A nanobody against FK506-binding protein 1B

The nanobody covers a pocket of aromatic and aliphatic side chains, bordered by charged residues and loops, on FK506-binding protein 1B from Eurotiomycetes.

Target sequence: MNPPQGVTKTILRPGNGRDSPHTGDTVIIDYTGYLYDDTRGENEYFMGTQFDTSQGRGPLKTEIGVGKVILGWDKGVQQMTLGEKAILTISSDNGYGKRGFPGLIPPDSGLVLYVCSPAG

Starting nanobody: DVQLVESGGGLVQPGGSLRLSCAASGRTSRLYLMGWFRQAPGKEREFIGAIDVGSGKTYYAVSEKGRFTISRDNSKNTLYLQMNSLRPEDTAVYYCAAVTSMLNATYGGDFDYWGQGTLVTVSS

Predicted starting complex, target first:
Amino acid sequence: MNPPQGVTKTILRPGNGRDSPHTGDTVIIDYTGYLYDDTRGENEYFMGTQFDTSQGRGPLKTEIGVGKVILGWDKGVQQMTLGEKAILTISSDNGYGKRGFPGLIPPDSGLVLYVCSPAG
Amino acid sequence: DVQLVESGGGLVQPGGSLRLSCAASGRTSRLYLMGWFRQAPGKEREFIGAIDVGSGKTYYAVSEKGRFTISRDNSKNTLYLQMNSLRPEDTAVYYCAAVTSMLNATYGGDFDYWGQGTLVTVSS
Repeated sequence: MNPPQGVTKTILRPGNGRDSPHTGDTVIIDYTGYLYDDTRGENEYFMGTQFDTSQGRGPLKTEIGVGKVILGWDKGVQQMTLGEKAILTISSDNGYGKRGFPGLIPPDSGLVLYVCSPAG
Repeated sequence: DVQLVESGGGLVQPGGSLRLSCAASGRTSRLYLMGWFRQAPGKEREFIGAIDVGSGKTYYAVSEKGRFTISRDNSKNTLYLQMNSLRPEDTAVYYCAAVTSMLNATYGGDFDYWGQGTLVTVSS
């Protein structure tokens, strides 16, 4: 079973409700990424095998909305507000697509990103 | 940024061995994975394997079994590819690649940094 098309955000901790990144802004965000796994169930947010985390390497610092990261991140993070913690559930075509990531992300994989936007 | 420079390529006889090196320099403290790819003439670039810089865990392509070993010297920021029992079909340009975050990959899931490549020729 595949995730819904595009990016679906589930809020775990609300942000300030007003300060979202704009295209071209630099964001500094902590995350852990999992393969989407429909056997894990909705109460585990479909979190399968972990494929990456910022833990231990420091938060990701990147420009948003300009294609420097996977599309699901670009779309999802722009919907978050300052201080928000959320799950981004990302369809394959907003992630790594039919190609995947060599040897690490299978073709046509959905993704689940646990994302924490720091309070500014 | 990160710069990657491969070395150790050359001519080797079938059945022989060769060790490739990849020196990483620049802002290497955030590297997540380093890996090896190869491209034979007229063929698409092929993933060989990668190593998680922090944990040391290695990942190999499904097709790659037992002849090639990836390792890394943390103190020198150097990635190695040990190639044994070489065959003429292993002739290719071998590339070192690295990524700081899976999320920083360009659309299509590719590594961020690439070396210039080193040629390995396996021939009598």

Residues are numbered sequentially along each chain, not by an antibody scheme, and every substitution is in the nanobody. The binding outcomes come from assessing predicted structures, so both are computed rather than measured.

1. M102->F changes a CDR3 methionine that lies against target F51, D52, Y96, F101 and L104, with its backbone hydrogen-bonded to D52 and Y96. The substitution is predicted to diminish binding, and the starting design stays. The mutant cannot be placed reliably, but a rigid ring may fit poorly where a flexible chain lay.

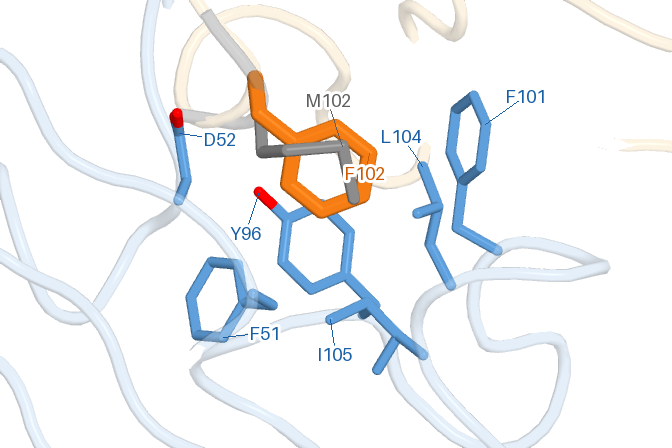
M102->F beside target F51, Y96 and F101, with the old side chain gray, the new one orange and target residues blue. Only one of the repeated predictions is pictured each time, with dashes for its possible hydrogen bonds; only those that persist from model to model count as bonds in the text.

2. T100->D and M102->Y alter the same methionine and a threonine whose backbone hydrogen-bonds to target R57. Together they are predicted to diminish binding greatly, and both are dropped. No dependable complex emerges. A ring at 102 is again suspect, though the aspartate may contribute.

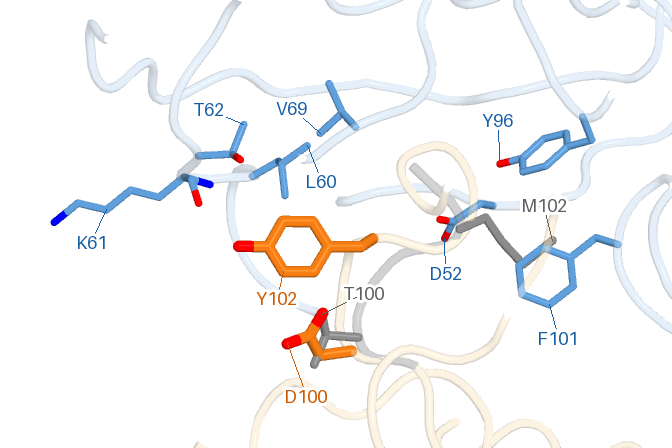
T100->D and M102->Y, overlaid on the earlier design's pose, near target D52, L60 and Y96.

3. L103->M is paired with D110->Q. The leucine sits among target Y31, L60, I70, W73 and L113, sharing a backbone hydrogen bond with I70, while the aspartate has no steady partner. Predicted binding is essentially unchanged, and neither is kept. Methionine preserves that bond and most of the packing, suggesting that the pocket accepts another nonpolar chain of similar size.

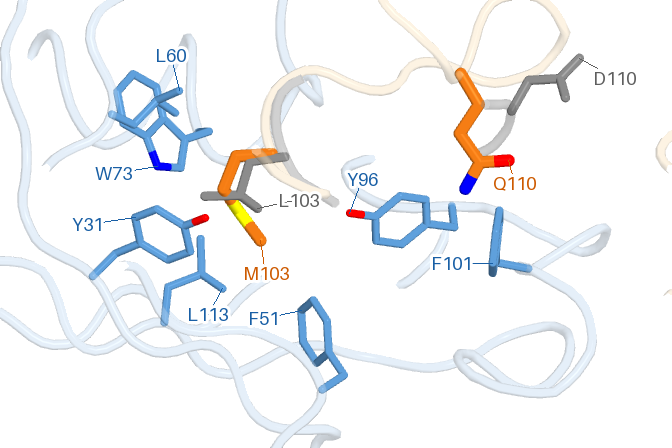
L103->M and D110->Q, with target Y31, F51, W73 and L113.

4. M102->K puts a charge in place of the methionine beside target F51, Y96 and F101. This is predicted to diminish binding, so methionine remains. The mutant's placement is uncertain. Lysine is flexible too, but burying its charge among aromatic rings is probably costly.

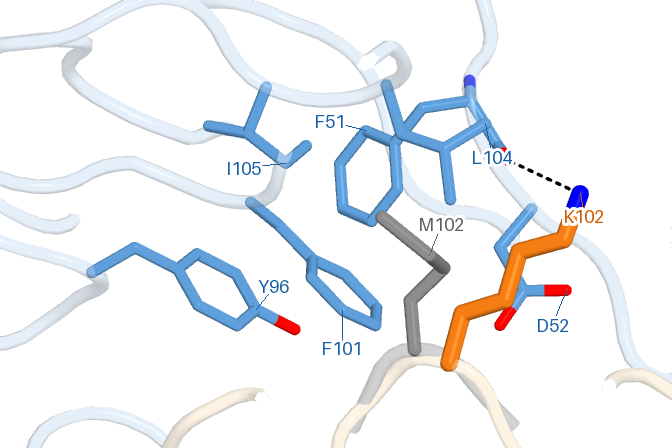
M102->K among target F51, D52, Y96 and F101.

5. L103->Y replaces the leucine next to target Y31, W73 and L113. The change is predicted to diminish binding sharply and is discarded. No reliable arrangement is found, plausibly because tyrosine is too bulky and polar for a space that accepts leucine or methionine.

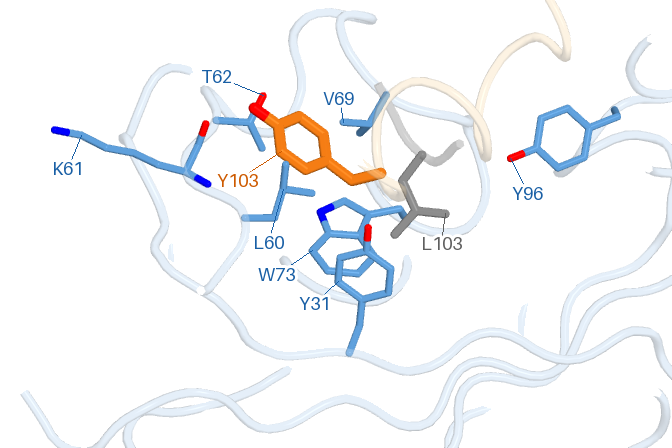
L103->Y, overlaid on the earlier design's pose, near target Y31, L60 and W73.

6. S101->T and L103->D change that leucine and a serine hydrogen-bonded to target Y31. The pair is predicted to diminish binding greatly and is set aside. There is no trustworthy structure to inspect. A carboxylate in the nonpolar pocket is the likelier cause, although this mutant does not separate the two.

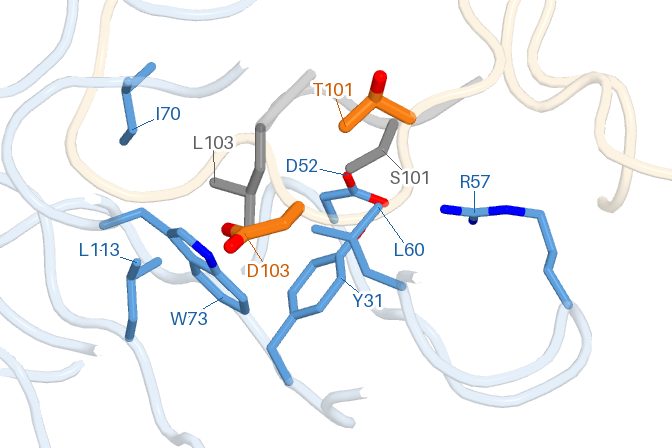
S101->T and L103->D, overlaid on the earlier design's pose, with target Y31, I70 and W73.

7. T100->E and A105->L replace the threonine bonded through its backbone to target R57 and an alanine touching target F101. They are predicted to boost binding, giving a new best design so far. Both positions keep their partners. Leucine may cover more of the phenylalanine ring, but the contacts alone do not explain the gain.

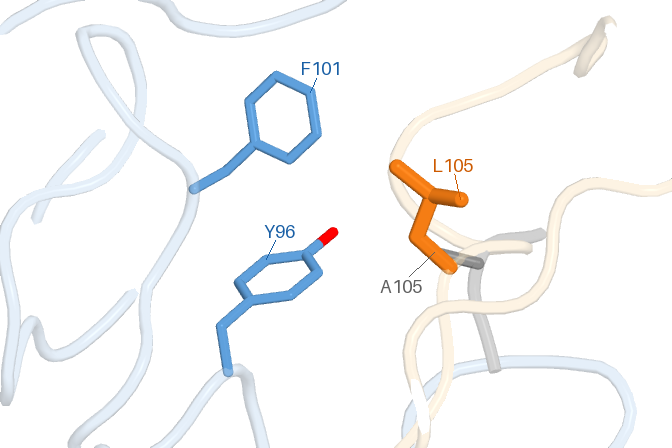
A105->L beside target Y96 and F101.

8. T106->R and G108->I come further along CDR3, where threonine rests on target K68 and V69 and glycine makes no steady contact. This mutant is predicted to boost binding, and both substitutions carry forward. Arginine lies against target V69 and I70, its backbone hydrogen-bonded to R99, while isoleucine meets target R99 and F101. The wider coverage probably outweighs a lost hydrogen bond between nanobody S101 and target D52, though neither substitution can be credited alone.

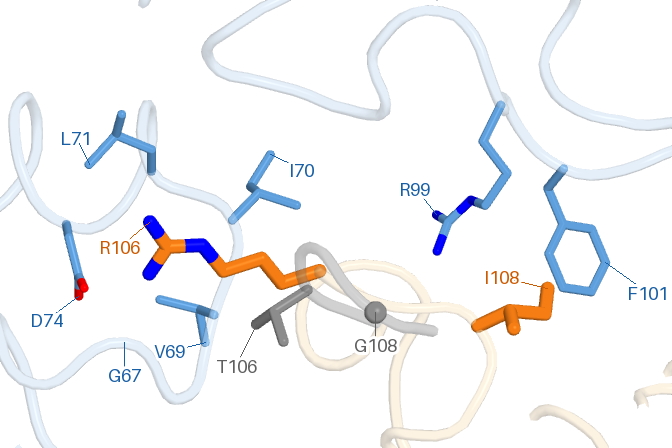
T106->R and G108->I with target V69, I70, R99 and F101.

9. Y32->K changes a CDR1 tyrosine that leans on target D52 and R57 and hydrogen-bonds to the backbone of F51. Lysine is predicted to boost binding and joins the best design so far. It forms a salt bridge with target D52, which also regains its bond to nanobody S101. These gains appear to outweigh the nearby positive charge of target R57 and lost packing between nanobody M102 and target Y96.

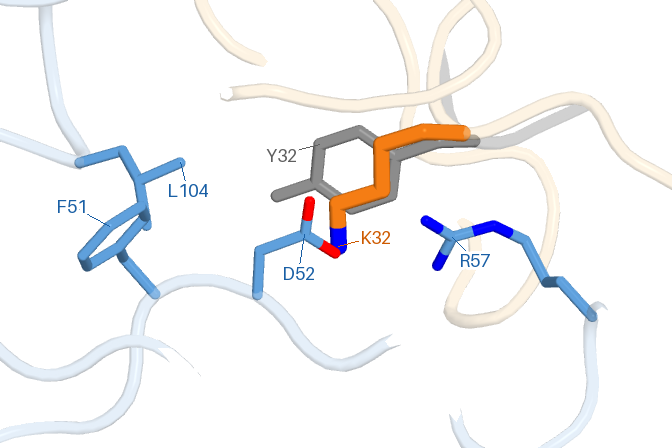
Y32->K beside target F51, D52 and R57.

10. K32->E and I108->V alter the lysine paired with target D52 and the isoleucine against target R99 and F101. The combination is predicted to diminish binding severely, so neither stays. Glutamate bridges to target R57 but sits near the negative D52, which loses its bond to nanobody S101. Valine reaches only target F101. Charge repulsion and reduced packing may both contribute.

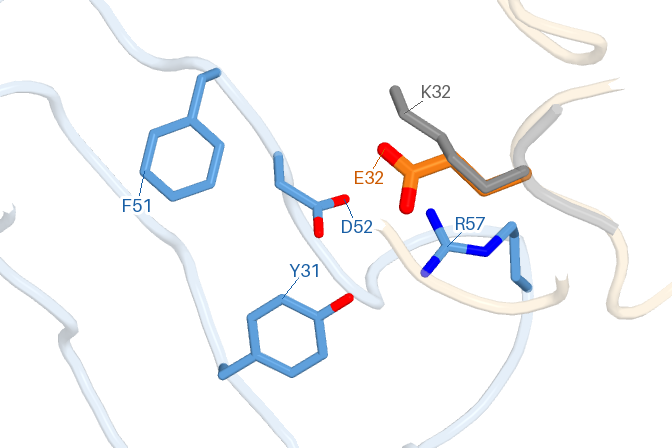
K32->E near target D52 and R57.

11. R30->E reverses the charge of a CDR1 arginine hydrogen-bonded to the backbone of target P59. Predicted binding hardly moves, and arginine is retained. Glutamate only grazes target R57, so the original bond seems to matter little.

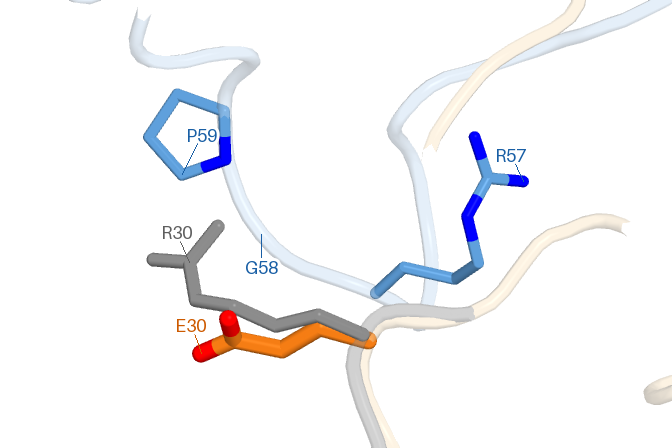
R30->E with target R57, G58 and P59.

12. S101->T accompanies Y107->F. The serine hydrogen-bonds to target Y31 and D52 and touches L60, while the tyrosine just brushes target R99. Binding is predicted to hold steady, and the pair is not adopted. Both new residues keep these contacts, threonine presumably because it also carries a hydroxyl. This tolerance points further toward L103->D as the problem in mutant 6.

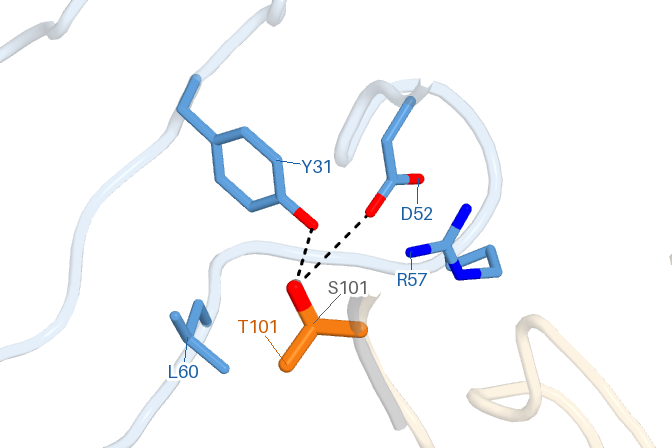
S101->T beside target Y31, D52 and L60.

13. G54->S and N104->L change a CDR2 glycine with no steady contact and a CDR3 asparagine hydrogen-bonded to the backbone of target K68. They leave predicted binding much as it was and are not kept. Serine finds no lasting partner, while leucine rests on target L60, perhaps offsetting the lost bond.

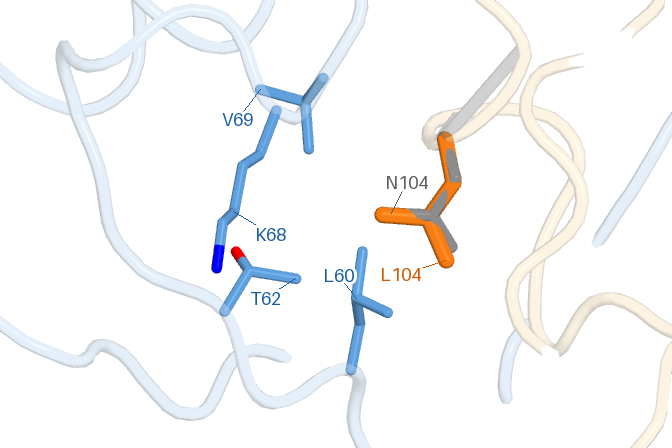
N104->L near target L60, K68 and V69.

14. E100->Q removes the charge from a residue whose backbone bonds to target R57. No appreciable change in binding is predicted, so glutamate stays. Glutamine keeps the bond, suggesting that the charge is dispensable.

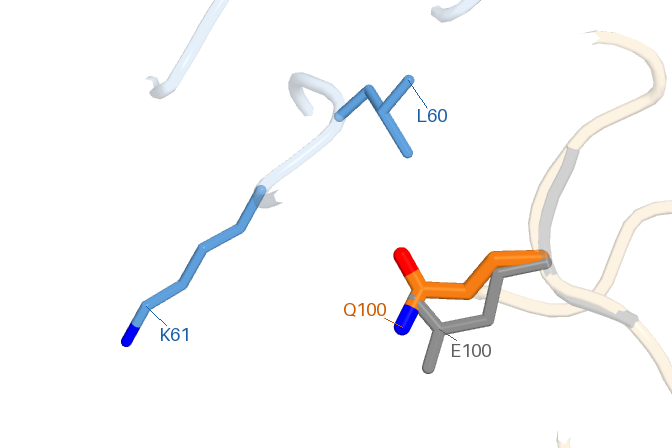
E100->Q near target L60 and K61.

15. R30->S shortens the residue that reaches the backbone of target P59. The mutant is predicted to bind about as well and is not carried forward. Serine bonds through its own backbone to target R57. As with glutamate here, the long positive side chain appears unnecessary.

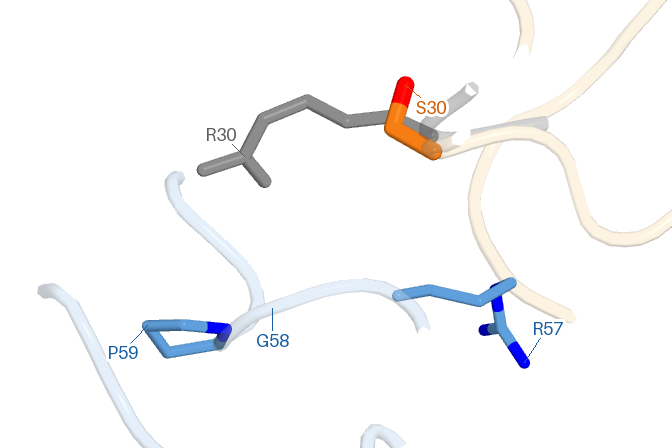
R30->S with target R57, G58 and P59.

16. N104->S and R106->Q replace the asparagine bonded to target K68 and an arginine that now touches target G67, I70 and L71, hydrogen-bonds to the V69 backbone and forms a salt bridge with D74. Predicted binding stays level, and neither is adopted. Serine skims target K68 and V69, while glutamine touches target I70 and bonds through its backbone to R99. The arginine's salt bridge thus seems inessential.

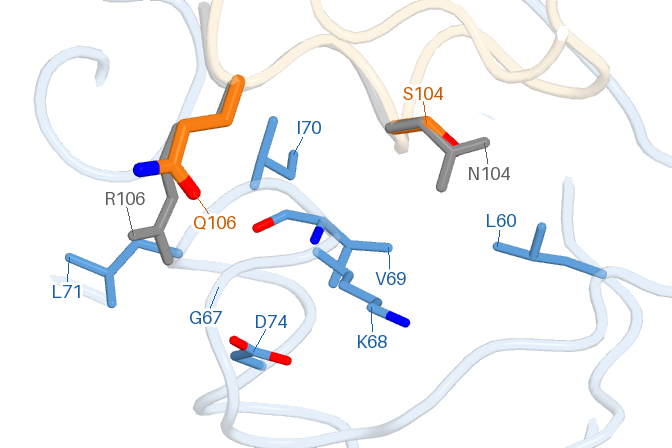
N104->S and R106->Q with target K68, I70 and D74.

17. E100->T restores the starting residue where the backbone bonds to target R57. The predicted effect on binding is negligible, and glutamate remains. The bond persists with threonine, which suggests that A105->L supplies the gain in mutant 7.

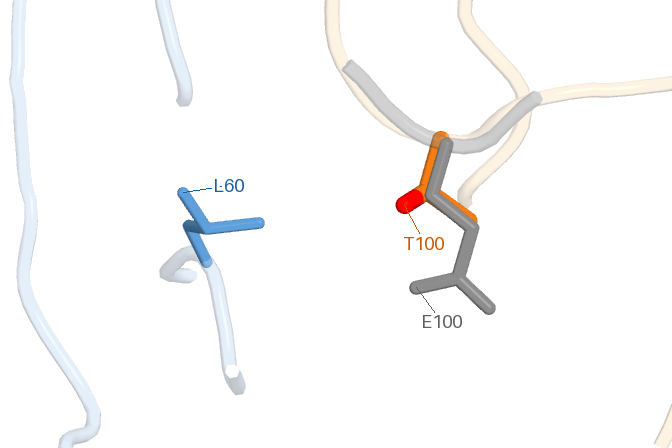
E100->T beside target L60.

The best design overall is mutant 9, carrying Y32->K, T100->E, A105->L, T106->R and G108->I. Together these are predicted to boost binding greatly over the start, and the interface is modelled with confidence.

Final nanobody: DVQLVESGGGLVQPGGSLRLSCAASGRTSRLKLMGWFRQAPGKEREFIGAIDVGSGKTYYAVSEKGRFTISRDNSKNTLYLQMNSLRPEDTAVYYCAAVESMLNLRYIGDFDYWGQGTLVTVSS

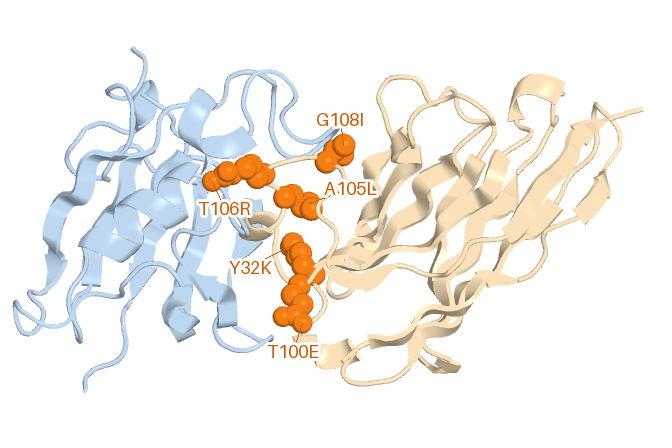
The final complex, with the target pale blue, the nanobody pale orange and side chains that differ from the start as orange spheres.

The predictions favor an interface carried by CDR3: methionine at 102, leucine or methionine at 103 in the nonpolar pocket, and a small hydroxyl residue at 101 facing target Y31 and D52. Around this core, they favor lysine at 32 opposite target D52, and probably leucine at 105 and isoleucine at 108 against target F101, although neither was tested alone. Nanobody positions 30, 100, 104 and 106 appear more tolerant. The choices to avoid are aromatic rings or charges at 102 and 103, and an acid at 32 combined with a smaller side chain at 108.